# Side-chain swaps in a minibinder against a PNK FHA domain-containing protein

The target was a PNK FHA domain-containing protein from Euteleostomi.

Target sequence: MPGFELEQVDGVGGSGSPIHLPDGETVLGRGPFLGVNDKRVSRNHSILENHNGQLRLKPTHLNPCFIQTNIVASPQPLEKDQWHCLKEGDIFSLMPGKYVYRVRLKEEDQTLR

Starting binder sequence: SDDEDLTDAEIEELREDVLIYLYSLNRSIDYISVVKKMSNKQLRRLAREFEKHQAATAAEDDQ

Structure prediction before any mutation:
């Protein structure tokens, strides 16, 4: 059920194309998948796992990932090497206030999987 | 003061770097409040420590 996308939201109004999350594990970080070239973001910054309609994030680098309640809330760091469950509308980032993504659940195609 | 005049954008970038660095050392402290109170001199000093940290990890990441 490939039902999750990331919407980049660190610009007001979120104008980028959605990023589809494949089933299984995806390494997030600097590189072509997210289009991030900032060296403060590691190539192996975190892992997303998309499995059985559940999405979770594991920060894997000394530089942390962050979560925030809404787009204007202060970001809070996540613990390294621990899984954090993500749901529709959750917001996480790779730096405080930068490379900020909202999780979007897409019900297309997954209704009959 | 050793601080040179910094633009608002330069100060914000230093705060970002310092936040990342401090949270890499200890994720249980509310560093957002702490960093807002730091002088430009403190920010520059910690940002230099962050650069050393990044150089060590970036060498592994860049191939």
């Amino acid at each position: 059920m490939p039902g999750f996308e990331l919407e980049q939201v660190d610009g007001v109004g979120g104008s980028g194309s959605p990023i589809h999350l494949p089933d299984g594990e995806t390494v997030l970080g600097r590189g072509p998948f997210l289009g991030v070239n900032d060296k403060r973001v590691s190539r192996n910054h975190s892992i997303l796992e998309n499995h059985n309609g559940q999405l979770r994030l594991k920060p894997t680098h000394l530089n942390p990932c962050f979560i925030q309640t809404n787009i204007v809330a202060s970001p809070q760091p996540l613990e390294k090497d621990q899984w954090h469950c993500l749901k529709e509308g959750d917001i996480f980032s790779l730096m405080p206030g930068k490379y900020v993504y909202r999780v979007r659940l897409k019900e297309e195609d997954q209704t009959l999987r | 003061s050793d601080d040179e005049d910094l633009t608002d954008a330069e100060i914000e970038e230093l705060r970002e770097d310092v936040l990342i660095y401090l949270y890499s050392l200890n994720r249980s402290i509310d560093y957002i409040s702490v960093v807002k109170k730091m002088s430009n001199k403190q920010l520059r000093r910690l940002a230099r420590e962050f650069e050393k940290h990044q150089a060590a990890t970036a060498a592994e990441d860049d191939q």

All structures and effects described here were predicted by computation, and none was measured in an experiment.

## The first helix and the segments that follow it

The first design carried the swap Ile20→Ser in the binder's first helix, and it ranked far worse than the starting sequence. Ile20 had packed against the target's Arg40, Asn63, Met95 and Pro96, whereas the serine variant could not be placed on the target with confidence. A small hydroxyl-bearing side chain probably left unfilled the space that the branched hydrocarbon had occupied. The starting binder remained the parent sequence, meaning the best so far and the basis for the next swap.

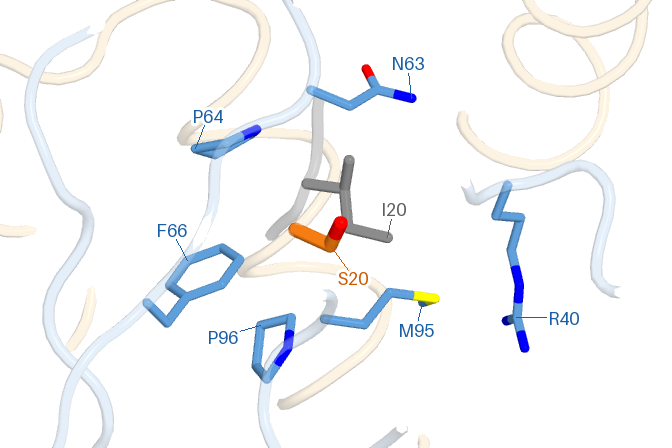
Ile20→Ser beside target Arg40, Asn63, Met95 and Pro96, with the old side chain in gray, the new one in orange and target residues in blue. The close-ups each come from a single predicted structure, whose polar contacts are dashed; the text goes by what most predictions agree on, which may be fewer bonds.

Ile32→Tyr, in the second helix, was predicted to be tolerated. Isoleucine had rested on the target's Pro75. Tyrosine kept that contact, extended to Ser74 and formed a hydrogen bond with the Pro75 backbone, while the binder's Phe50 gained a contact with target Asn63. These additions brought no clear benefit, and the parent sequence kept Ile32.

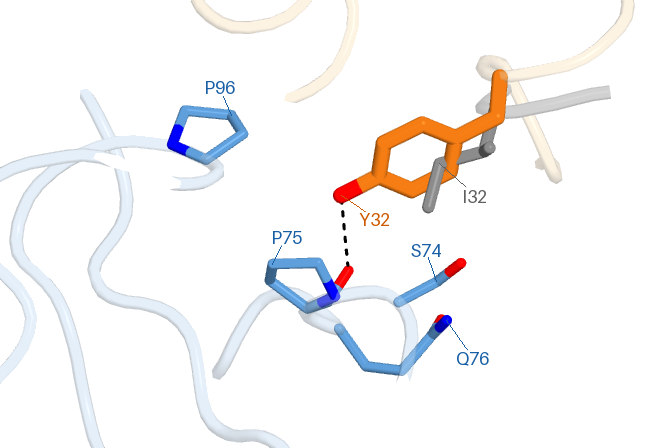
Ile32→Tyr with target Ser74, Pro75 and Gln76.

With Arg27→Tyr, in the loop after the first helix, computed binding fell sharply. The arginine had hydrogen-bonded to the backbone of target His61, Leu62 and Leu78 and lain against Pro64, Pro77, Glu79 and Lys80. No reliable binding mode emerged with tyrosine. A guanidinium group can donate hydrogen bonds in several directions at once, which a rigid ring with a single hydroxyl presumably could not reproduce.

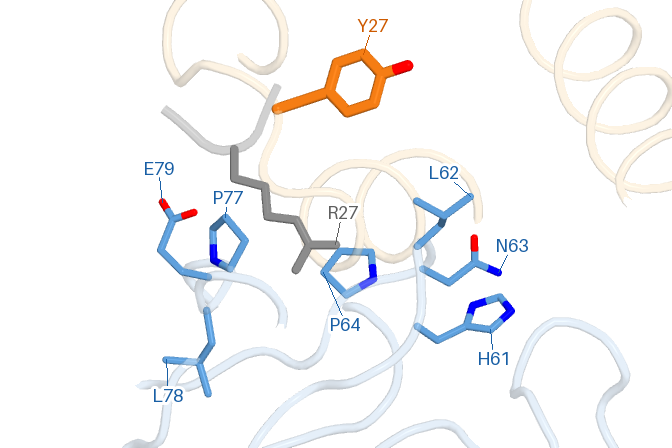
Arg27→Tyr, overlaid on the parent sequence's pose, with target His61, Leu62, Pro64, Pro77 and Leu78.

Back in the first helix, Leu19→His was predicted to be severely damaging. Leu19 had packed on the target's Pro96, and with histidine the position of the binder became uncertain. The nonpolar ring of proline is a natural partner for leucine and was probably less well served by a polar imidazole.

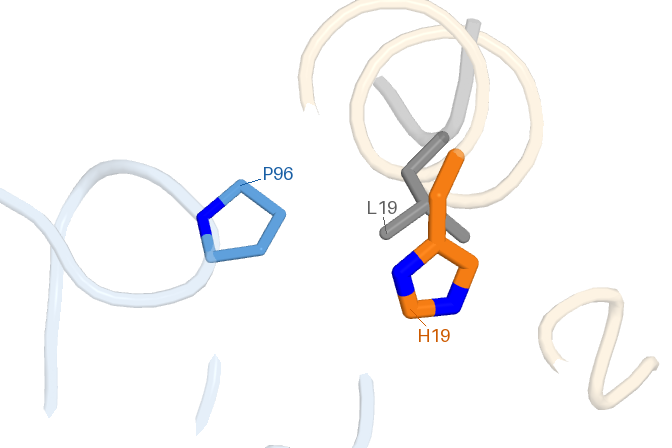
Leu19→His, overlaid on the parent sequence's pose, next to target Pro96.

## The first helix near target Arg40 and Pro96

Glu13→Asn left predicted binding essentially unchanged. The binder's glutamate had only grazed the target's Arg40, and the asparagine did the same. So marginal a contact apparently made the negative charge dispensable in this sequence. The swap was not carried forward.

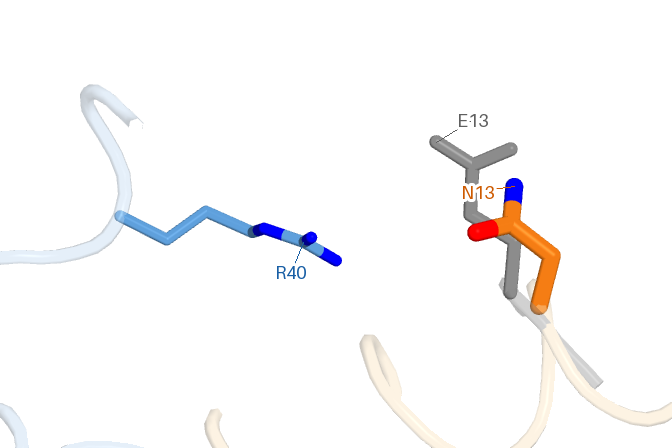
Glu13→Asn near target Arg40.

The next design, Leu19→Asp, ranked far below the parent sequence. In place of leucine's contact with target Pro96, there was no dependable model of the complex. Aspartate is short, costly to remove from water and a poor helix former, and any of these properties could have contributed.

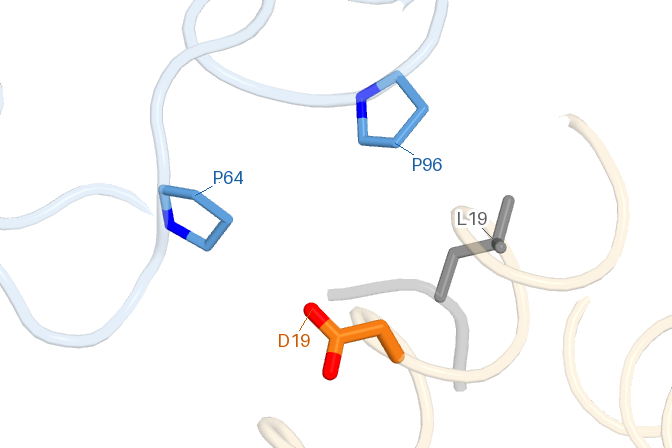
Leu19→Asp with target Pro64 and Pro96.

Predicted binding was reduced by Asp17→His, also in the first helix. Asp17 had formed a salt bridge with the target's Arg40, and the histidine variant had no well-defined placement. Histidine cannot offer a negative charge to arginine, so loss of the ion pair was the likely cause. The parent sequence kept Asp17.

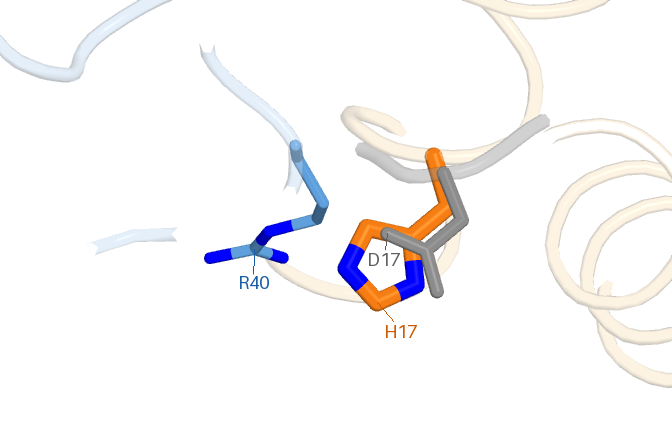
Asp17→His next to target Arg40.

Shortening the neighboring acid, Glu16→Asp, was predicted to be tolerated. Glu16 had made salt bridges with target Arg40 and Lys98 and had also packed against Lys98. Aspartate gave up all of this and merely brushed Pro96. The lack of a penalty suggested that these ion pairs contributed little, as often happens when charged groups can interact with water instead. The parent sequence was left as it was.

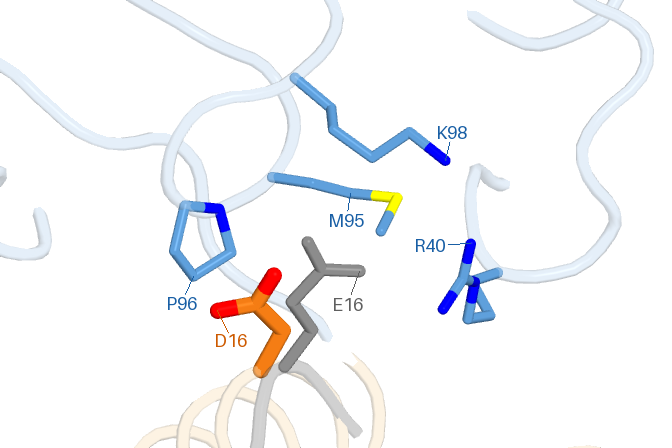
Glu16→Asp among target Arg40, Met95, Pro96 and Lys98.

## The third helix, the loop and the first helix

In the third helix, Thr57→Gln ranked about level with the parent sequence. Threonine had sat at the limit of contact with the target's His61 and Leu62, and the longer glutamine packed against His61. Reaching that ring with a flexible, polar side chain was apparently not enough to matter, and the swap was not retained.

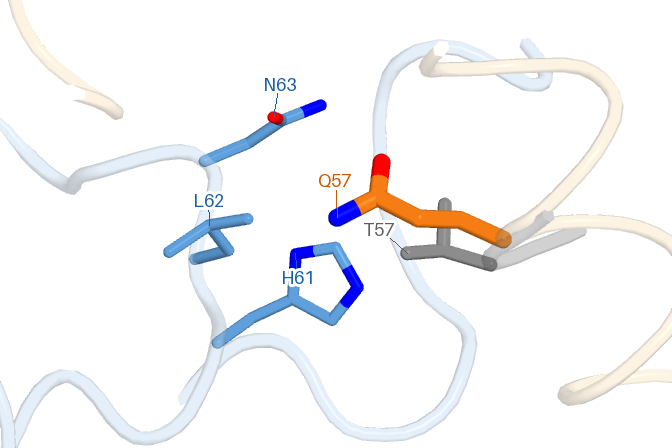
Thr57→Gln with target His61, Leu62 and Asn63.

The design with Leu19→Lys was predicted to bind much more weakly. Leucine's packing on target Pro96 gave way to a complex that could not be modelled reliably. Although lysine has a hydrocarbon stem, it is unbranched and ends in a charge. Since both an acid and a base had fared poorly here, the requirement seemed to be nonpolar character rather than a particular sign of charge.

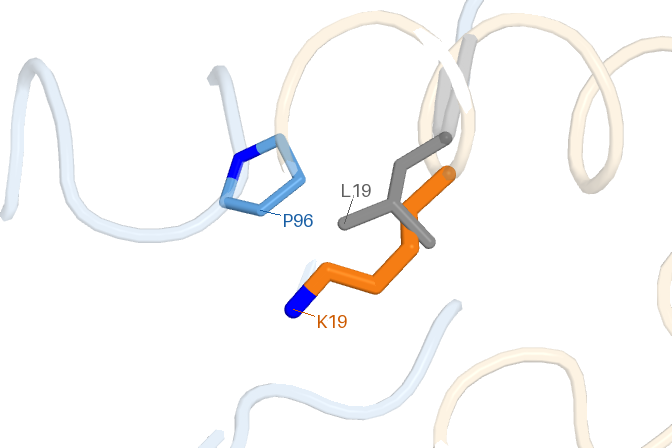
Leu19→Lys next to target Pro96.

Arg27→Ala caused a large drop in computed binding. A methyl group could neither replace arginine's hydrogen bonds to the target backbone at His61, Leu62 and Leu78 nor match its reach along Pro64, Pro77, Glu79 and Lys80, and no convincing complex was obtained. With small and bulky replacements both damaging, the loss of arginine's own interactions was a better explanation than crowding alone.

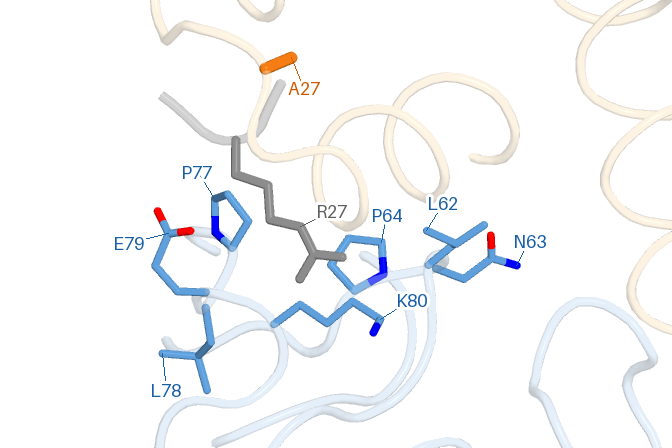
Arg27→Ala, overlaid on the parent sequence's pose, with target Leu62, Pro64, Pro77, Leu78, Glu79 and Lys80.

Leu19→Phe ranked worse, although by less than the histidine, aspartate and lysine designs. Here too, the contact between Leu19 and target Pro96 was replaced by an uncertain binding mode. The milder penalty was consistent with a preference for hydrophobic side chains, while the remaining deficit suggested that a large, flat ring fitted less well than leucine.

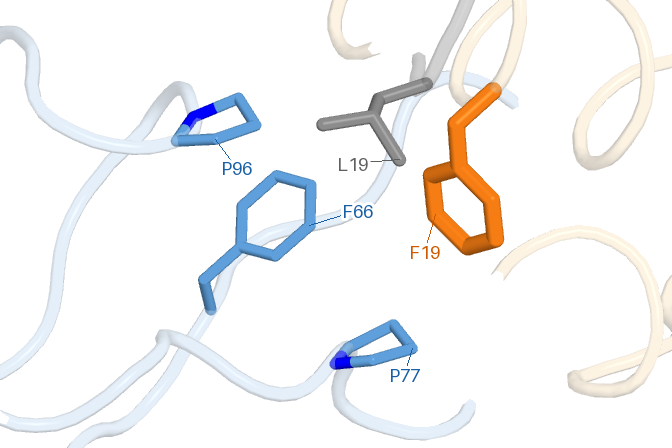
Leu19→Phe with target Phe66, Pro77 and Pro96.

## The first helix against target Met95 and Pro96

Predicted binding was greatly reduced by Ile20→His. Whereas isoleucine had nestled among the target's Arg40, Asn63, Met95 and Pro96, the histidine variant found no trustworthy position. Histidine supplies the bulk that serine lacks, but it is planar and polar. The two results together implied that this site needed nonpolar surface of a suitable shape, and that volume alone was insufficient.

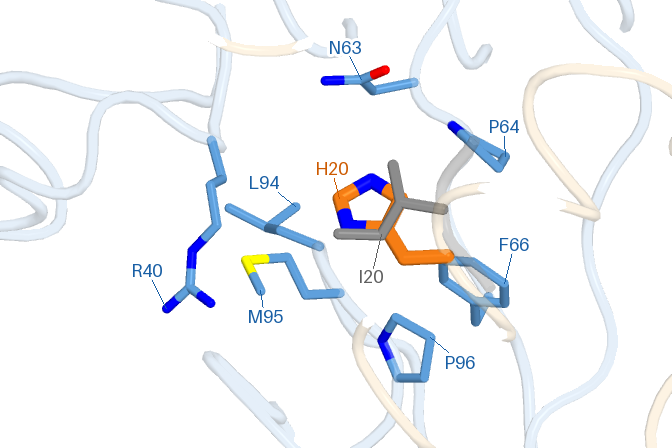
Ile20→His with target Arg40, Asn63, Met95 and Pro96.

Glu16→Met was predicted to be strongly advantageous. The salt bridges with target Arg40 and Lys98 disappeared, but methionine kept the packing against Lys98 and added contacts with Met95 and Pro96. Its long, nonpolar side chain probably enlarged the hydrophobic patch that the binder's Leu19 and Ile20 already formed around Pro96. This agreed with the aspartate design, in which the ion pairs had been lost at no evident cost. The Met16 design became the parent sequence.

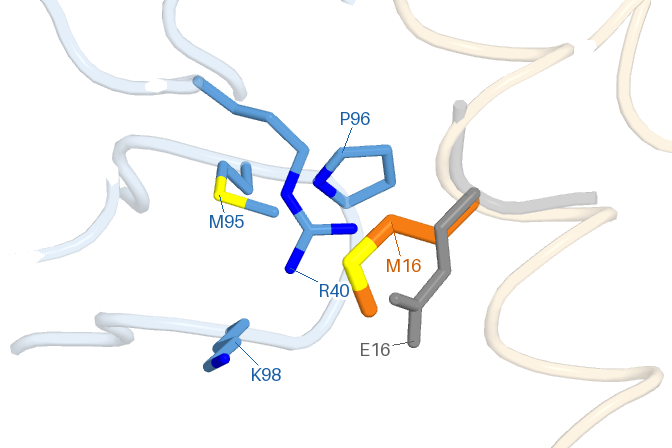
Glu16→Met among target Arg40, Met95, Pro96 and Lys98.

Ile20→Ser was then applied to this new parent sequence, and computed binding again went down steeply. Ile20 had still been packing against target Arg40, Asn63, Met95 and Pro96, and serine once more left the binder without a credible placement. The added packing from Met16 evidently could not stand in for the isoleucine, which was kept.

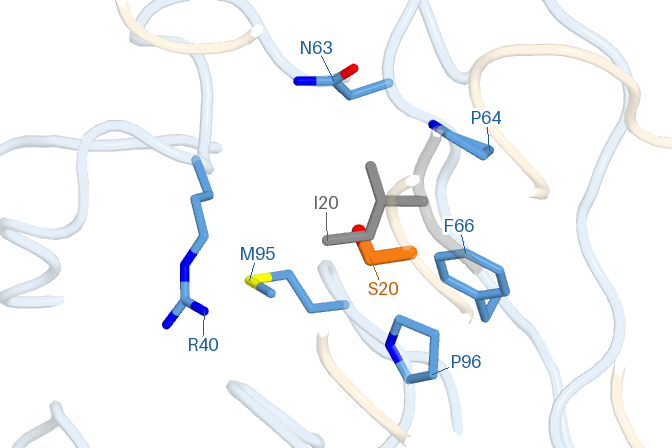
Ile20→Ser with target Arg40, Asn63, Pro64, Phe66, Met95 and Pro96.

## The third helix and position 16

With Thr57→Val, predicted binding was improved. In the Met16 parent sequence, Thr57 already packed on the target's His61, and valine did likewise, so the contacts alone did not account for the gain. Valine has nearly the shape of threonine, with a methyl in place of the hydroxyl. A fully nonpolar surface may have suited the histidine ring better, which would also fit the earlier neutral result with polar glutamine. The design carrying Met16 and Val57 became the parent sequence.

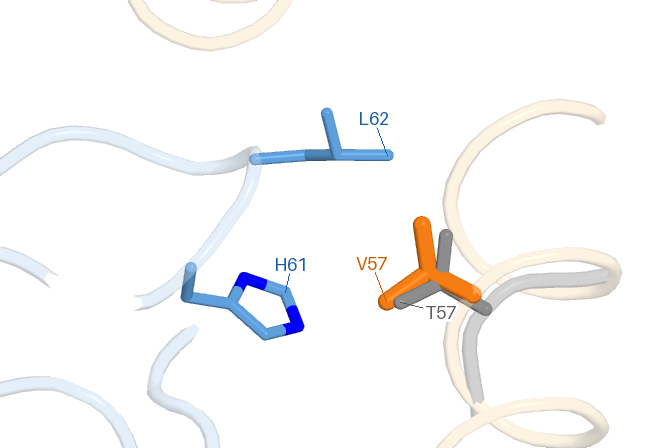
Thr57→Val with target His61 and Leu62.

Phe50→Tyr, also in the third helix, ranked far worse. Both rings packed against the target's Arg40. Elsewhere, the binder's Ser24 gained a contact with target Leu62, and Met16 lost its contact with Lys98. These small shifts did not clearly explain so large a penalty, although the added hydroxyl may have been hard to accommodate without disturbing the fit. Phe50 was kept.

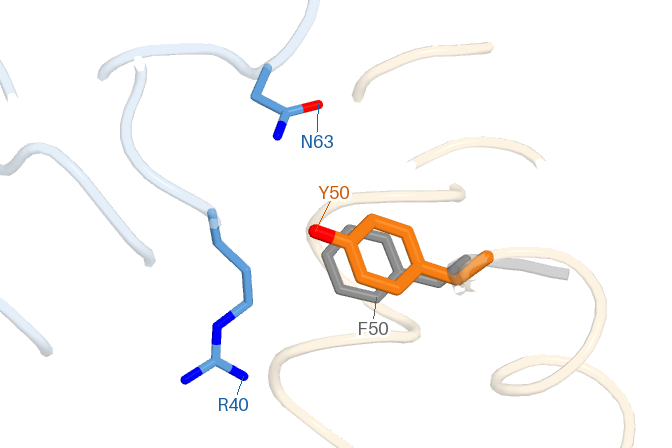
Phe50→Tyr with target Arg40 and Asn63.

Met16→Arg was predicted to be tolerated, with no clear change in either direction. Like methionine, arginine packed against target Met95, Pro96 and Lys98. It also formed a hydrogen bond with the Pro96 backbone, but brought its positive charge close to Arg40, and these effects may have offset each other. The result suggested that a long side chain lying across this patch mattered more than the absence of charge. The parent sequence retained Met16.

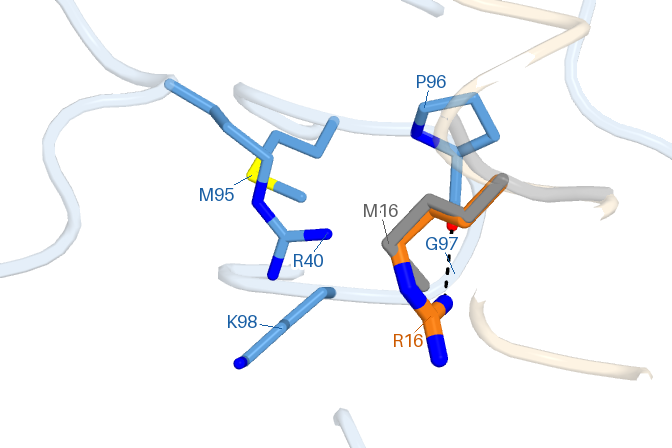
Met16→Arg with target Arg40, Met95, Pro96 and Lys98.

## The resulting interface

The best design combined Glu16→Met and Thr57→Val. It ranked far better than the starting binder, and its interface was predicted with confidence.

Final binder sequence: SDDEDLTDAEIEELRMDVLIYLYSLNRSIDYISVVKKMSNKQLRRLAREFEKHQAAVAAEDDQ

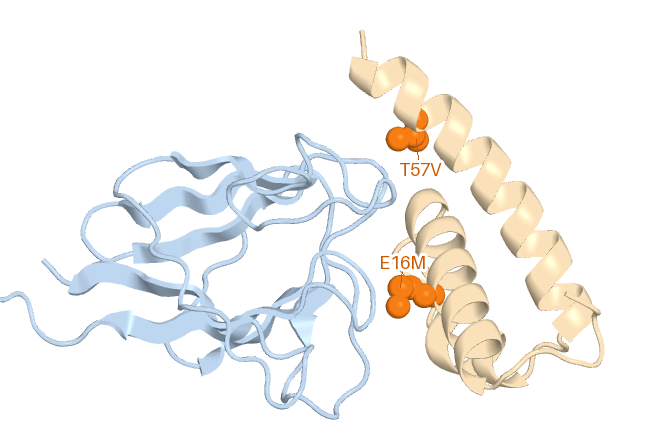
The whole final complex, with the target in pale blue, the binder in pale orange and the side chains that differ from the start, Met16 and Val57, as orange spheres.

The predictions favored a binder that covered the target's Met95 and Pro96 with nonpolar surface from the first helix. This meant isoleucine at position 20, leucine at 19 and a long side chain at 16, where methionine and arginine served about equally and both acids fell short. They also favored Arg27 for its hydrogen bonds to the target backbone at His61, Leu62 and Leu78. Target Arg40 was best met by an acid at position 17 and phenylalanine at 50, and target His61 by a small hydrophobic residue such as valine at 57.

Positions 13 and 32 each accepted the one alternative tried. The binder's Tyr23, His53, Gln54, Asp61 and Asp62 also contacted the target, but they were never varied, so their importance remained unknown.

The predictions argued against polar or charged side chains at positions 19 and 20, an aromatic ring at 19, replacement of Arg27 or Asp17, and an added hydroxyl on Phe50. On this surface, they rewarded well-fitted nonpolar packing, whereas an extra hydrogen bond gave no clear advantage by itself.